# Shaping an antibody against a PIN domain protein

A phenylalanine stood out at this site on a PIN domain-containing protein from Alphaproteobacteria. It followed two leucines in a helix, on a surface that mixed hydrophobic side chains with many acidic ones. The binder was an antibody Fv, and all structures and binding outcomes described here were computed predictions, never tested in an assay.

Target sequence: MPCVLDASAVLCLLFSEKGADMVEARLGDASISVVNYTEVLSKLVDRGLDAEEAIRDLSDLDITVLPVGQEVAEEAARLRGLSKEAGLSLGDRFCLALARGLGVPAVTTDRAWKDIAKSAGIKVELVR

Starting design: VH: EVQLVESGGGLVQPGGSLKLSCAASGFTFSDYSIHWVRQASGKGLEWVGRIFAGPKSKATAYAASMRGRLTISRDDSKNTAFLQMNSLKSDDTAMYYCVISNDSVPQQWGQGTLVTVSS VL: DIVMTQSPLSLSVTPGEPASISCRSSQSLVDNDGNNQLEWYLQKPGQSPQPLIYLASKRFSGVPDRFSGSGSGTDFTLKIIRVEAEDAGTYYCMQRLLLKETFGQGTRLEIK

Predicted structure:
Amino acid sequence: MPCVLDASAVLCLLFSEKGADMVEARLGDASISVVNYTEVLSKLVDRGLDAEEAIRDLSDLDITVLPVGQEVAEEAARLRGLSKEAGLSLGDRFCLALARGLGVPAVTTDRAWKDIAKSAGIKVELVR
Amino acid sequence: EVQLVESGGGLVQPGGSLKLSCAASGFTFSDYSIHWVRQASGKGLEWVGRIFAGPKSKATAYAASMRGRLTISRDDSKNTAFLQMNSLKSDDTAMYYCVISNDSVPQQWGQGTLVTVSS
Amino acid sequence: DIVMTQSPLSLSVTPGEPASISCRSSQSLVDNDGNNQLEWYLQKPGQSPQPLIYLASKRFSGVPDRFSGSGSGTDFTLKIIRVEAEDAGTYYCMQRLLLKETFGQGTRLEIK
Repeated sequence: MPCVLDASAVLCLLFSEKGADMVEARLGDASISVVNYTEVLSKLVDRGLDAEEAIRDLSDLDITVLPVGQEVAEEAARLRGLSKEAGLSLGDRFCLALARGLGVPAVTTDRAWKDIAKSAGIKVELVR
Repeated sequence: EVQLVESGGGLVQPGGSLKLSCAASGFTFSDYSIHWVRQASGKGLEWVGRIFAGPKSKATAYAASMRGRLTISRDDSKNTAFLQMNSLKSDDTAMYYCVISNDSVPQQWGQGTLVTVSS
Repeated sequence: DIVMTQSPLSLSVTPGEPASISCRSSQSLVDNDGNNQLEWYLQKPGQSPQPLIYLASKRFSGVPDRFSGSGSGTDFTLKIIRVEAEDAGTYYCMQRLLLKETFGQGTRLEIK
């Protein structure tokens, strides 16, 4: 079943954290917004990877990187009111907006997303 | 009982190729990531790479020195993982182990298959 | 790649005495949950490696309680409280951070 991965879910896999098996099961059928993709790469660079190596390592994971356009950006803005109190970042809202637009679950490690799912009609899967 | 049996090793000349197999039984193979680890005689362990679980994906990761040299694949319908080795050099001589892992179980190692690259 | 450095590389211990093996990583092994992604393995002569410790300090099922792991960040220690003859072999630390694994060079433990 297709899904959209949050940056936290991809990092969970990369760092061998609890829930990595659930993310692994989605590879080949998962997408990530270019915003969240940038977050993952930035975290790897912060950890000392060369940017080109980080890009190469992620390209081997069989995750489809999707661009985001004005429609997704507007949906991310509409989520601001529901998501602000839960502390969701701009990147988190792009992930949710992309998942909503595609009609597929968003996959995350963050429990706060479940409350937003009920309110916004977005399917959310916790990898924890 | 979980079993991992490597095969396909042997003597090969420099520049040659081998394809190693790791046959698995006693568990749901498709749920596990498969790793290859090698050990030259009298030396330490060296991680080669992995192929991730998932029926739709061929996602992999490799040690920096191995990327582009060796290729890991799997066939879940046959419960088998593979290591394709091309343009072999003498320093590729080692025992090659397959290893399974996931979040819920400790890593399980096969007994290894020996690759000797010699003229 | 993360470099793992073990010391000593060889250790000879009288049965019943303690043993201690150090492992240092070239960068922090702390993940986003605060766990240290470090494992310890034992390779007995003529055998494939067997797991001992995960997350720096947790024993795998079936591992005797005389084995303990400690440390965080970049510095880790495996201790054996009272060494037994069956503990002979080579001990490896291994990191699982950043998608790729790397092993230390190994520490050979001999029993006097």

Binder residues carry the label VH or VL, and unlabelled residues belong to the target. Numbering runs sequentially along each chain rather than by an antibody convention.

At the start, CDR-L3 lay against Leu14 and Phe15, with CDR-L1 beside the loop at Ser16 and Glu17. CDR-H2 covered the patch around Leu27 and Leu61, and CDR-H3 sat next to Asp21.

## Step 1: VH D103E, VL L97Y and VL L98Y

VH Asp103 had hydrogen-bonded to the backbone from Gly19 to Asp21. Both VL leucines had touched Phe15, and VL Leu98 had also met Leu49 and the Leu14 backbone. The three replacements were computed to be favorable and were carried forward.

VL Tyr97 stayed on Phe15 and hydrogen-bonded to Arg47. VL Tyr98 lost the backbone bond but lay against Leu14, Phe15, Leu44 and Leu49 and hydrogen-bonded to Asp57. VH Glu103 gave up its predecessor's hydrogen bonds. Tyrosine plausibly suited a hydrophobic patch with a charged rim, although neither ring was tested alone.

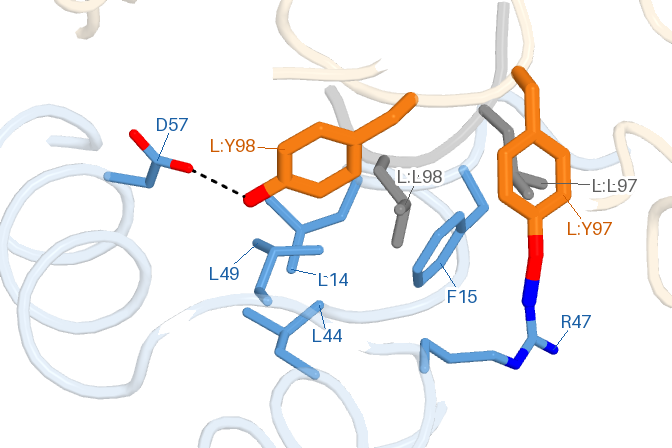
VL L97Y and L98Y, with old side chains in gray and new ones in orange, beside target Leu14, Phe15, Arg47 and Asp57 in blue. Throughout, dashed lines are the polar contacts of just the one model drawn; the text follows the consensus of the predictions, so the two can differ.

## Step 2: VH F52W

VH Phe52, in CDR-H2, had nestled among Leu13, Glu24, Leu27 and Leu61. Tryptophan ranked lower than the best design so far and was dropped. The larger ring touched the same residues, so the contacts did not explain the decline, though it may have fitted the space less well.

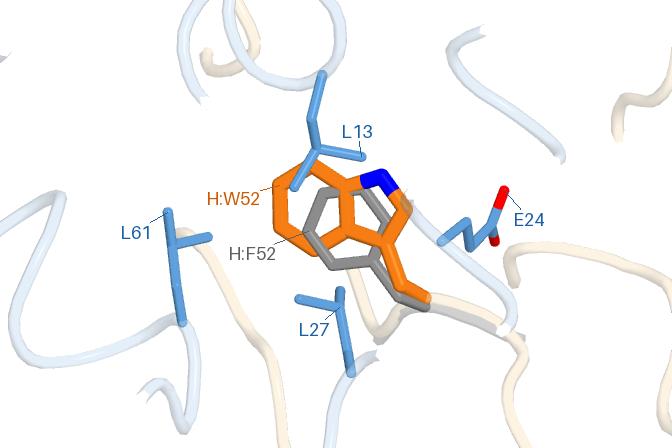
VH F52W among target Leu13, Glu24, Leu27 and Leu61.

## Step 3: VH E103D

This replacement restored the original CDR-H3 residue where VH Glu103 had rested against the like-charged Asp21. It was predicted to be tolerated, with no real change in rank, and glutamate stayed. The aspartate now held no lasting target contact. This suggested that the gain in step 1 had come from the tyrosine pair.

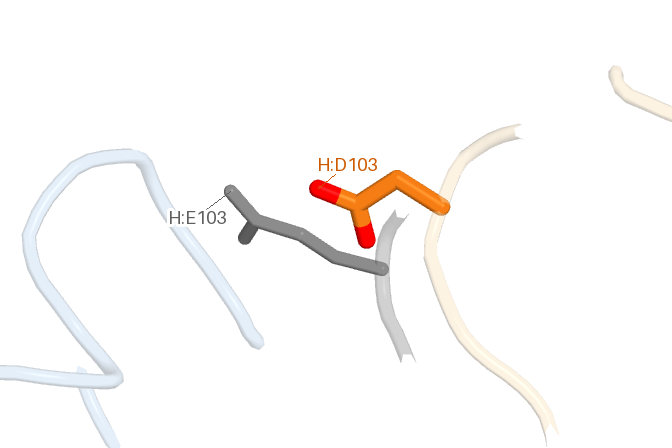
VH E103D, with the old binder laid onto the new pose and no target residue near enough to draw.

## Step 4: VL Y97F and VL L99S

In CDR-L3, VL Tyr97 had touched Phe15 and bonded to Arg47, while VL Leu99 had contacted Leu14, Asp57 and Leu61. The pair was predicted to be severely damaging and was discarded.

VL Phe97 kept both neighbors but had no hydroxyl to offer Arg47. VL Ser99 held the Leu14 backbone but no longer reached Asp57 or Leu61. The lost hydrogen bond, the lost hydrophobic bulk or both could have been responsible.

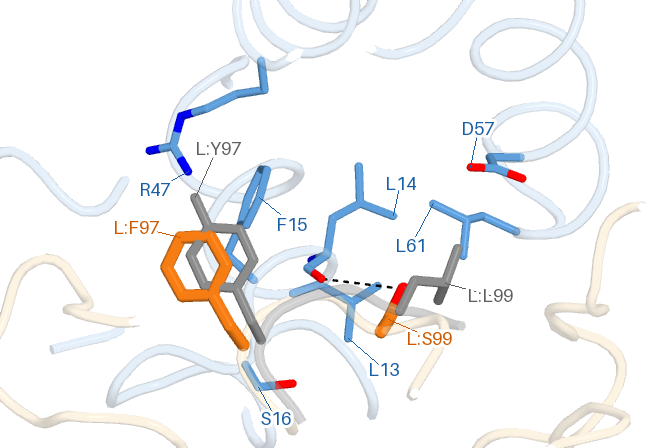
VL Y97F and L99S with target Leu14, Phe15, Arg47, Asp57 and Leu61.

## Step 5: VL D31N

In the best design so far, VL Asp31 of CDR-L1 had no persistent contact with the target. Asparagine ranked higher and was kept.

The amide hydrogen-bonded to the Ser16 backbone and touched Glu17, and nearby VL Asp33 gained contact with Glu17 and Lys18. Asparagine has nearly the shape of aspartate, but is neutral and can donate hydrogen bonds. It probably eased repulsion from Glu17 and let the loops settle together.

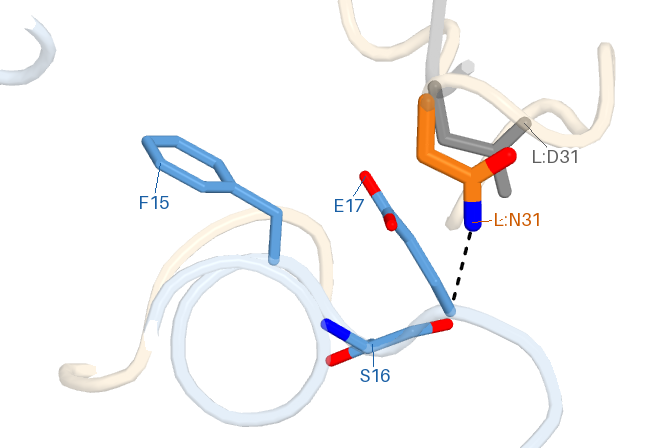
VL D31N beside target Phe15, Ser16 and Glu17.

## Step 6: VH A53S, VH K56N and VH S101G

VH Ala53 had bonded to Glu24 through its backbone, VH Lys56 had only grazed Gly28 and Asp62, and VH Ser101 had lacked a stable target partner. The set was computed to be neutral and was not adopted. VH Ser53 added a side-chain hydrogen bond to Glu24, while the other two stayed peripheral. That bond may merely have replaced one with water.

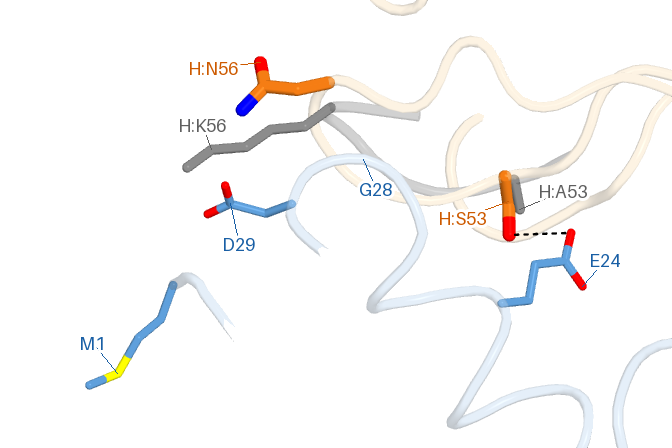
VH A53S and K56N near target Glu24, Gly28 and Asp29.

## Step 7: VL Q27Y and VL Y98F

VL Gln27 of CDR-L1 had brushed Arg47, and VL Tyr98 had linked the Phe15 patch to Asp57. Together the replacements were computed to be unfavorable, so neither was kept.

VL Tyr27 gained hydrogen bonds to the backbone of Arg47 and Gly48. VL Phe98 retained the hydrophobic contacts but lost Asp57. The missing hydroxyl was a plausible cause, though a cost from VL Tyr27 could not be excluded.

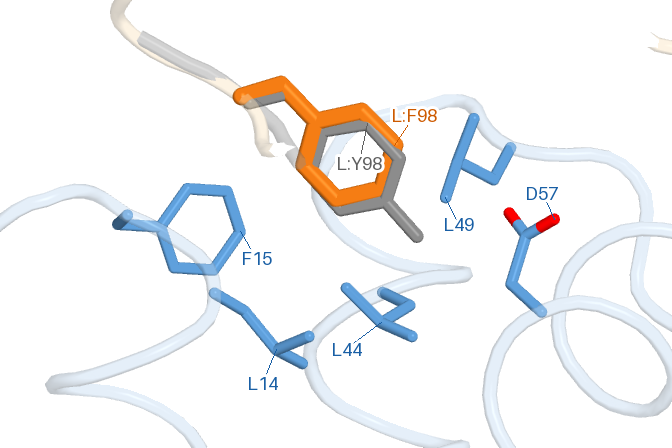
VL Y98F with target Leu14, Phe15, Leu44, Leu49 and Asp57.

## Step 8: VH N102D, VH E103N and VL Y98R

VH Asn102 had skimmed Asp21, VH Glu103 had leaned on it, and VL Tyr98 had occupied the Phe15 patch. This design ranked far lower and was set aside.

VL Arg98 kept only Phe15 and Leu49 and formed no salt bridge with Asp57. VH Asn103 hydrogen-bonded to Asp21, but VH Asp102 brought a new negative charge beside it. Both that repulsion and a charge placed among hydrophobic residues may have hurt.

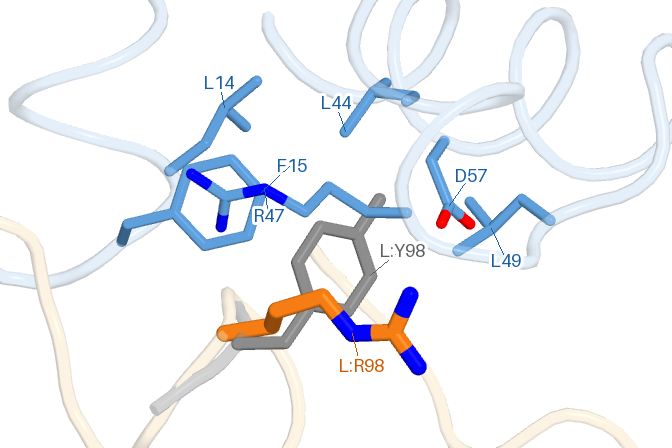
VL Y98R with target Leu14, Phe15, Leu44, Leu49 and Asp57.

## Step 9: VH F52W and VL N32Q

VH Phe52 had sat among Leu13, Glu24, Leu27 and Leu61, and VL Asn32 had hydrogen-bonded to Glu17. The combination was predicted to be damaging and went no further.

This time the tryptophan lost Leu13 and Leu27, while VL Gln32 bonded to Glu17 through its backbone instead of its side chain. Given step 2, the tryptophan could have accounted for the decline, leaving the effect of glutamine unclear.

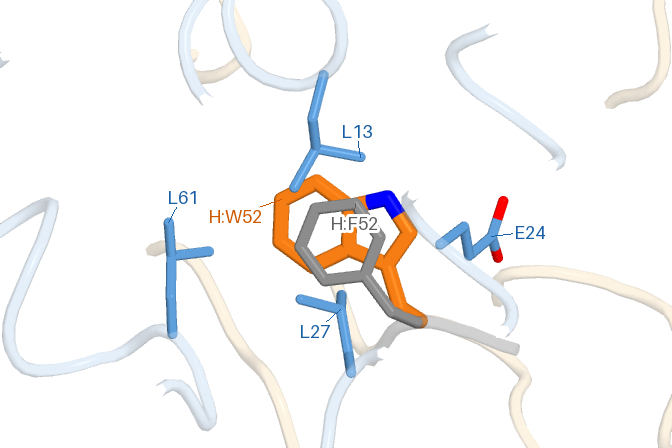
VH F52W beside target Leu13, Glu24, Leu27 and Leu61.

## Step 10: VH A59I, VL D33W and VL Y97F

VH Ala59 of CDR-H2 had touched Leu27 and Leu61. VL Asp33 had contacted Glu17 and Lys18 and formed a salt bridge with Arg128, and VL Tyr97 had bonded to Arg47. Computed to be strongly unfavorable, the set was rejected.

VL Trp33 lost the salt bridge and a bond to the Lys18 backbone, and VL Phe97 again lost the Arg47 bond. VH Ile59 reached Asp62, but neighboring VH Thr60 lost its backbone pairing with Asp60, hinting that the extra bulk had shifted CDR-H2. Any of the three could have contributed.

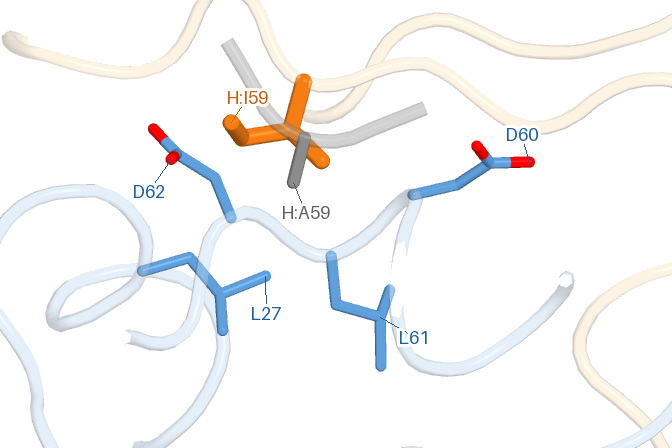
VH A59I near target Leu27, Asp60, Leu61 and Asp62.

## Step 11: VH A59Y and VL K100N

VH Ala59 had rested on Leu27 and Leu61, while VL Lys100 of CDR-L3 had formed salt bridges with Glu53 and Asp57. The variant ranked far below the best design so far and was dropped. It could not be placed reliably on the target, so its contacts were unknown. Crowding by the tyrosine and loss of the positive charge were both reasonable guesses.

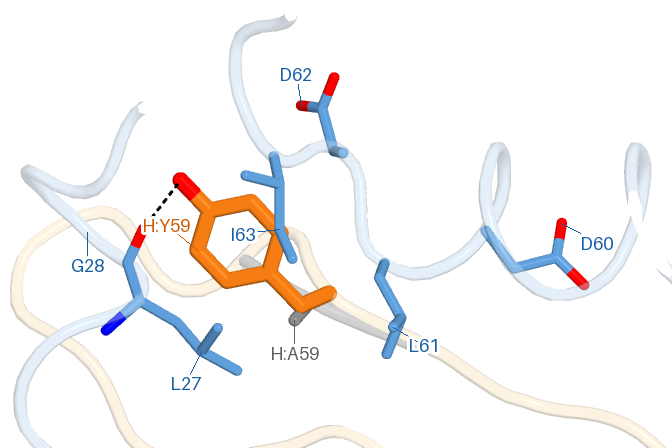
VH A59Y with target Leu27, Gly28, Asp60, Leu61 and Asp62.

## Step 12: VL R96G and VL L99I

VL Arg96 had bonded to Ser16 through its backbone alone, and VL Leu99 had most recently touched Leu14 and Asp57. These CDR-L3 replacements were predicted to be advantageous, and both were carried forward.

VL Gly96 kept the Ser16 bond. VL Ile99 kept its contact and backbone pairing with Leu14 but lost Asp57. The contacts offered no clear explanation, though a flexible glycine or a branched isoleucine might have improved the shape of the loop.

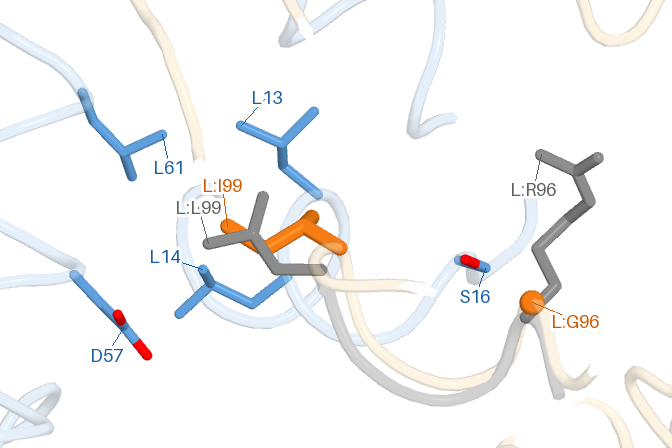
VL R96G and L99I with target Leu14, Ser16, Asp57 and Leu61.

## Step 13: VH A53H, VL N31V and VL Y98N

VH Ala53 had contacted Glu24, VL Asn31 had bonded to the Ser16 backbone, and VL Tyr98 had spanned the Phe15 patch to Asp57. The replacements were predicted to be highly damaging, and none was retained.

VH His53 added a bond to Glu24, and VL Val31 traded its hydrogen bond for contact with Phe15 and Glu17. VL Asn98 touched only Phe15. Leaving most of that patch uncovered was a likely cost, although it was not isolated.

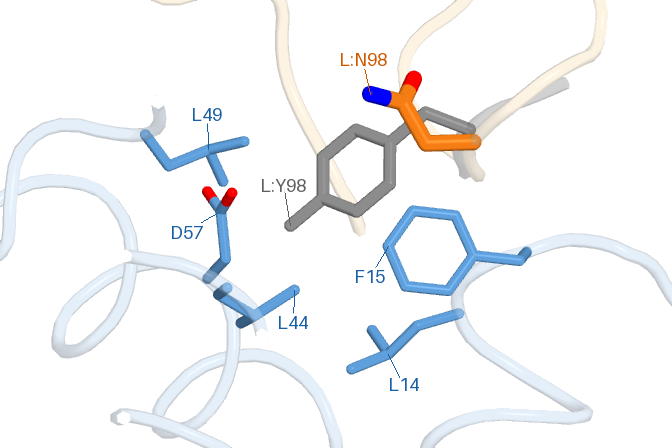
VL Y98N with target Leu14, Phe15, Leu44, Leu49 and Asp57.

## Step 14: VH E103F and VL N32R

VH Glu103 had lain against Asp21, and VL Asn32 had hydrogen-bonded to Glu17. The pair ranked about level with the best design so far, which remained in place.

VH Phe103 touched Ser16, Ala20 and Asp21. VL Arg32 formed a salt bridge with Glu17 but also approached Arg128, so attraction and repulsion may have cancelled.

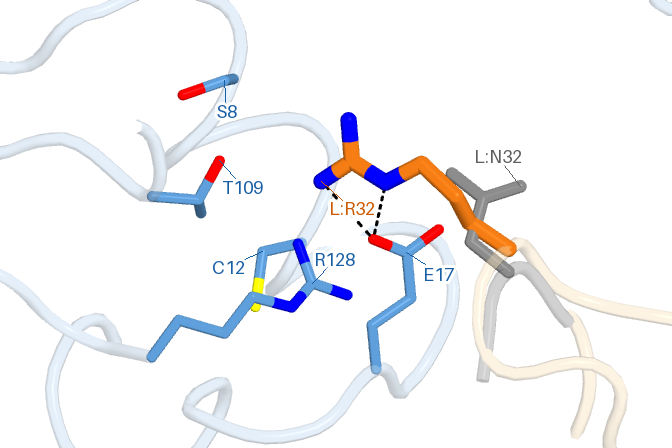
VL N32R near target Glu17 and Arg128.

## The final design and what the target favored

The best design overall came from step 12. It carried VH D103E and VL D31N, R96G, L97Y, L98Y and L99I, ranked far higher than the start, and had a confidently predicted interface.

Final design: VH: EVQLVESGGGLVQPGGSLKLSCAASGFTFSDYSIHWVRQASGKGLEWVGRIFAGPKSKATAYAASMRGRLTISRDDSKNTAFLQMNSLKSDDTAMYYCVISNESVPQQWGQGTLVTVSS VL: DIVMTQSPLSLSVTPGEPASISCRSSQSLVNNDGNNQLEWYLQKPGQSPQPLIYLASKRFSGVPDRFSGSGSGTDFTLKIIRVEAEDAGTYYCMQGYYIKETFGQGTRLEIK

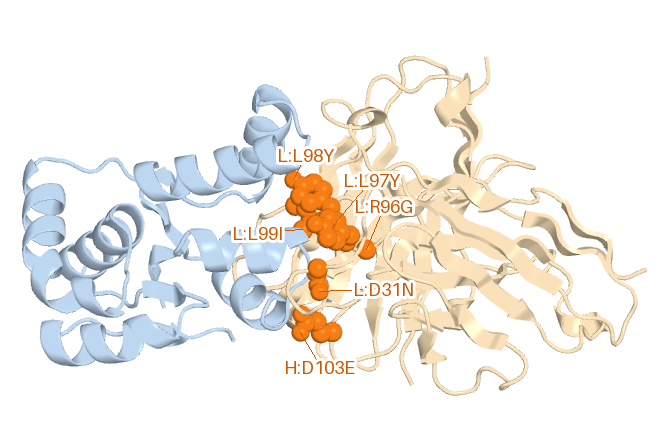
The whole final complex, with the target in pale blue, the binder in pale orange and side chains that differ from the start as orange spheres.

Around Phe15, the predictions favored tyrosines at VL 97 and 98, with rings on the hydrophobic surface and hydroxyls reaching Arg47 and Asp57. Every design that lost either ranked lower, though always alongside other replacements. The preferred CDR-L3 also had glycine at VL 96 paired with isoleucine at VL 99, and a lysine at VL 100 facing Glu53 and Asp57.

Single replacements gave the clearest evidence, favoring neutral asparagine over aspartate at VL 31, near Glu17, and phenylalanine over tryptophan at VH 52. VH 103 appeared permissive.

Combined replacements argued more tentatively against bulk at VH 59 or VL 33, small polar residues at VL 98 or 99, and arginine at VL 98. An added hydrogen bond or salt bridge did not guarantee a higher rank. The predictions favored keeping both hydrophobic patches covered, with polar groups matched to the charges around them.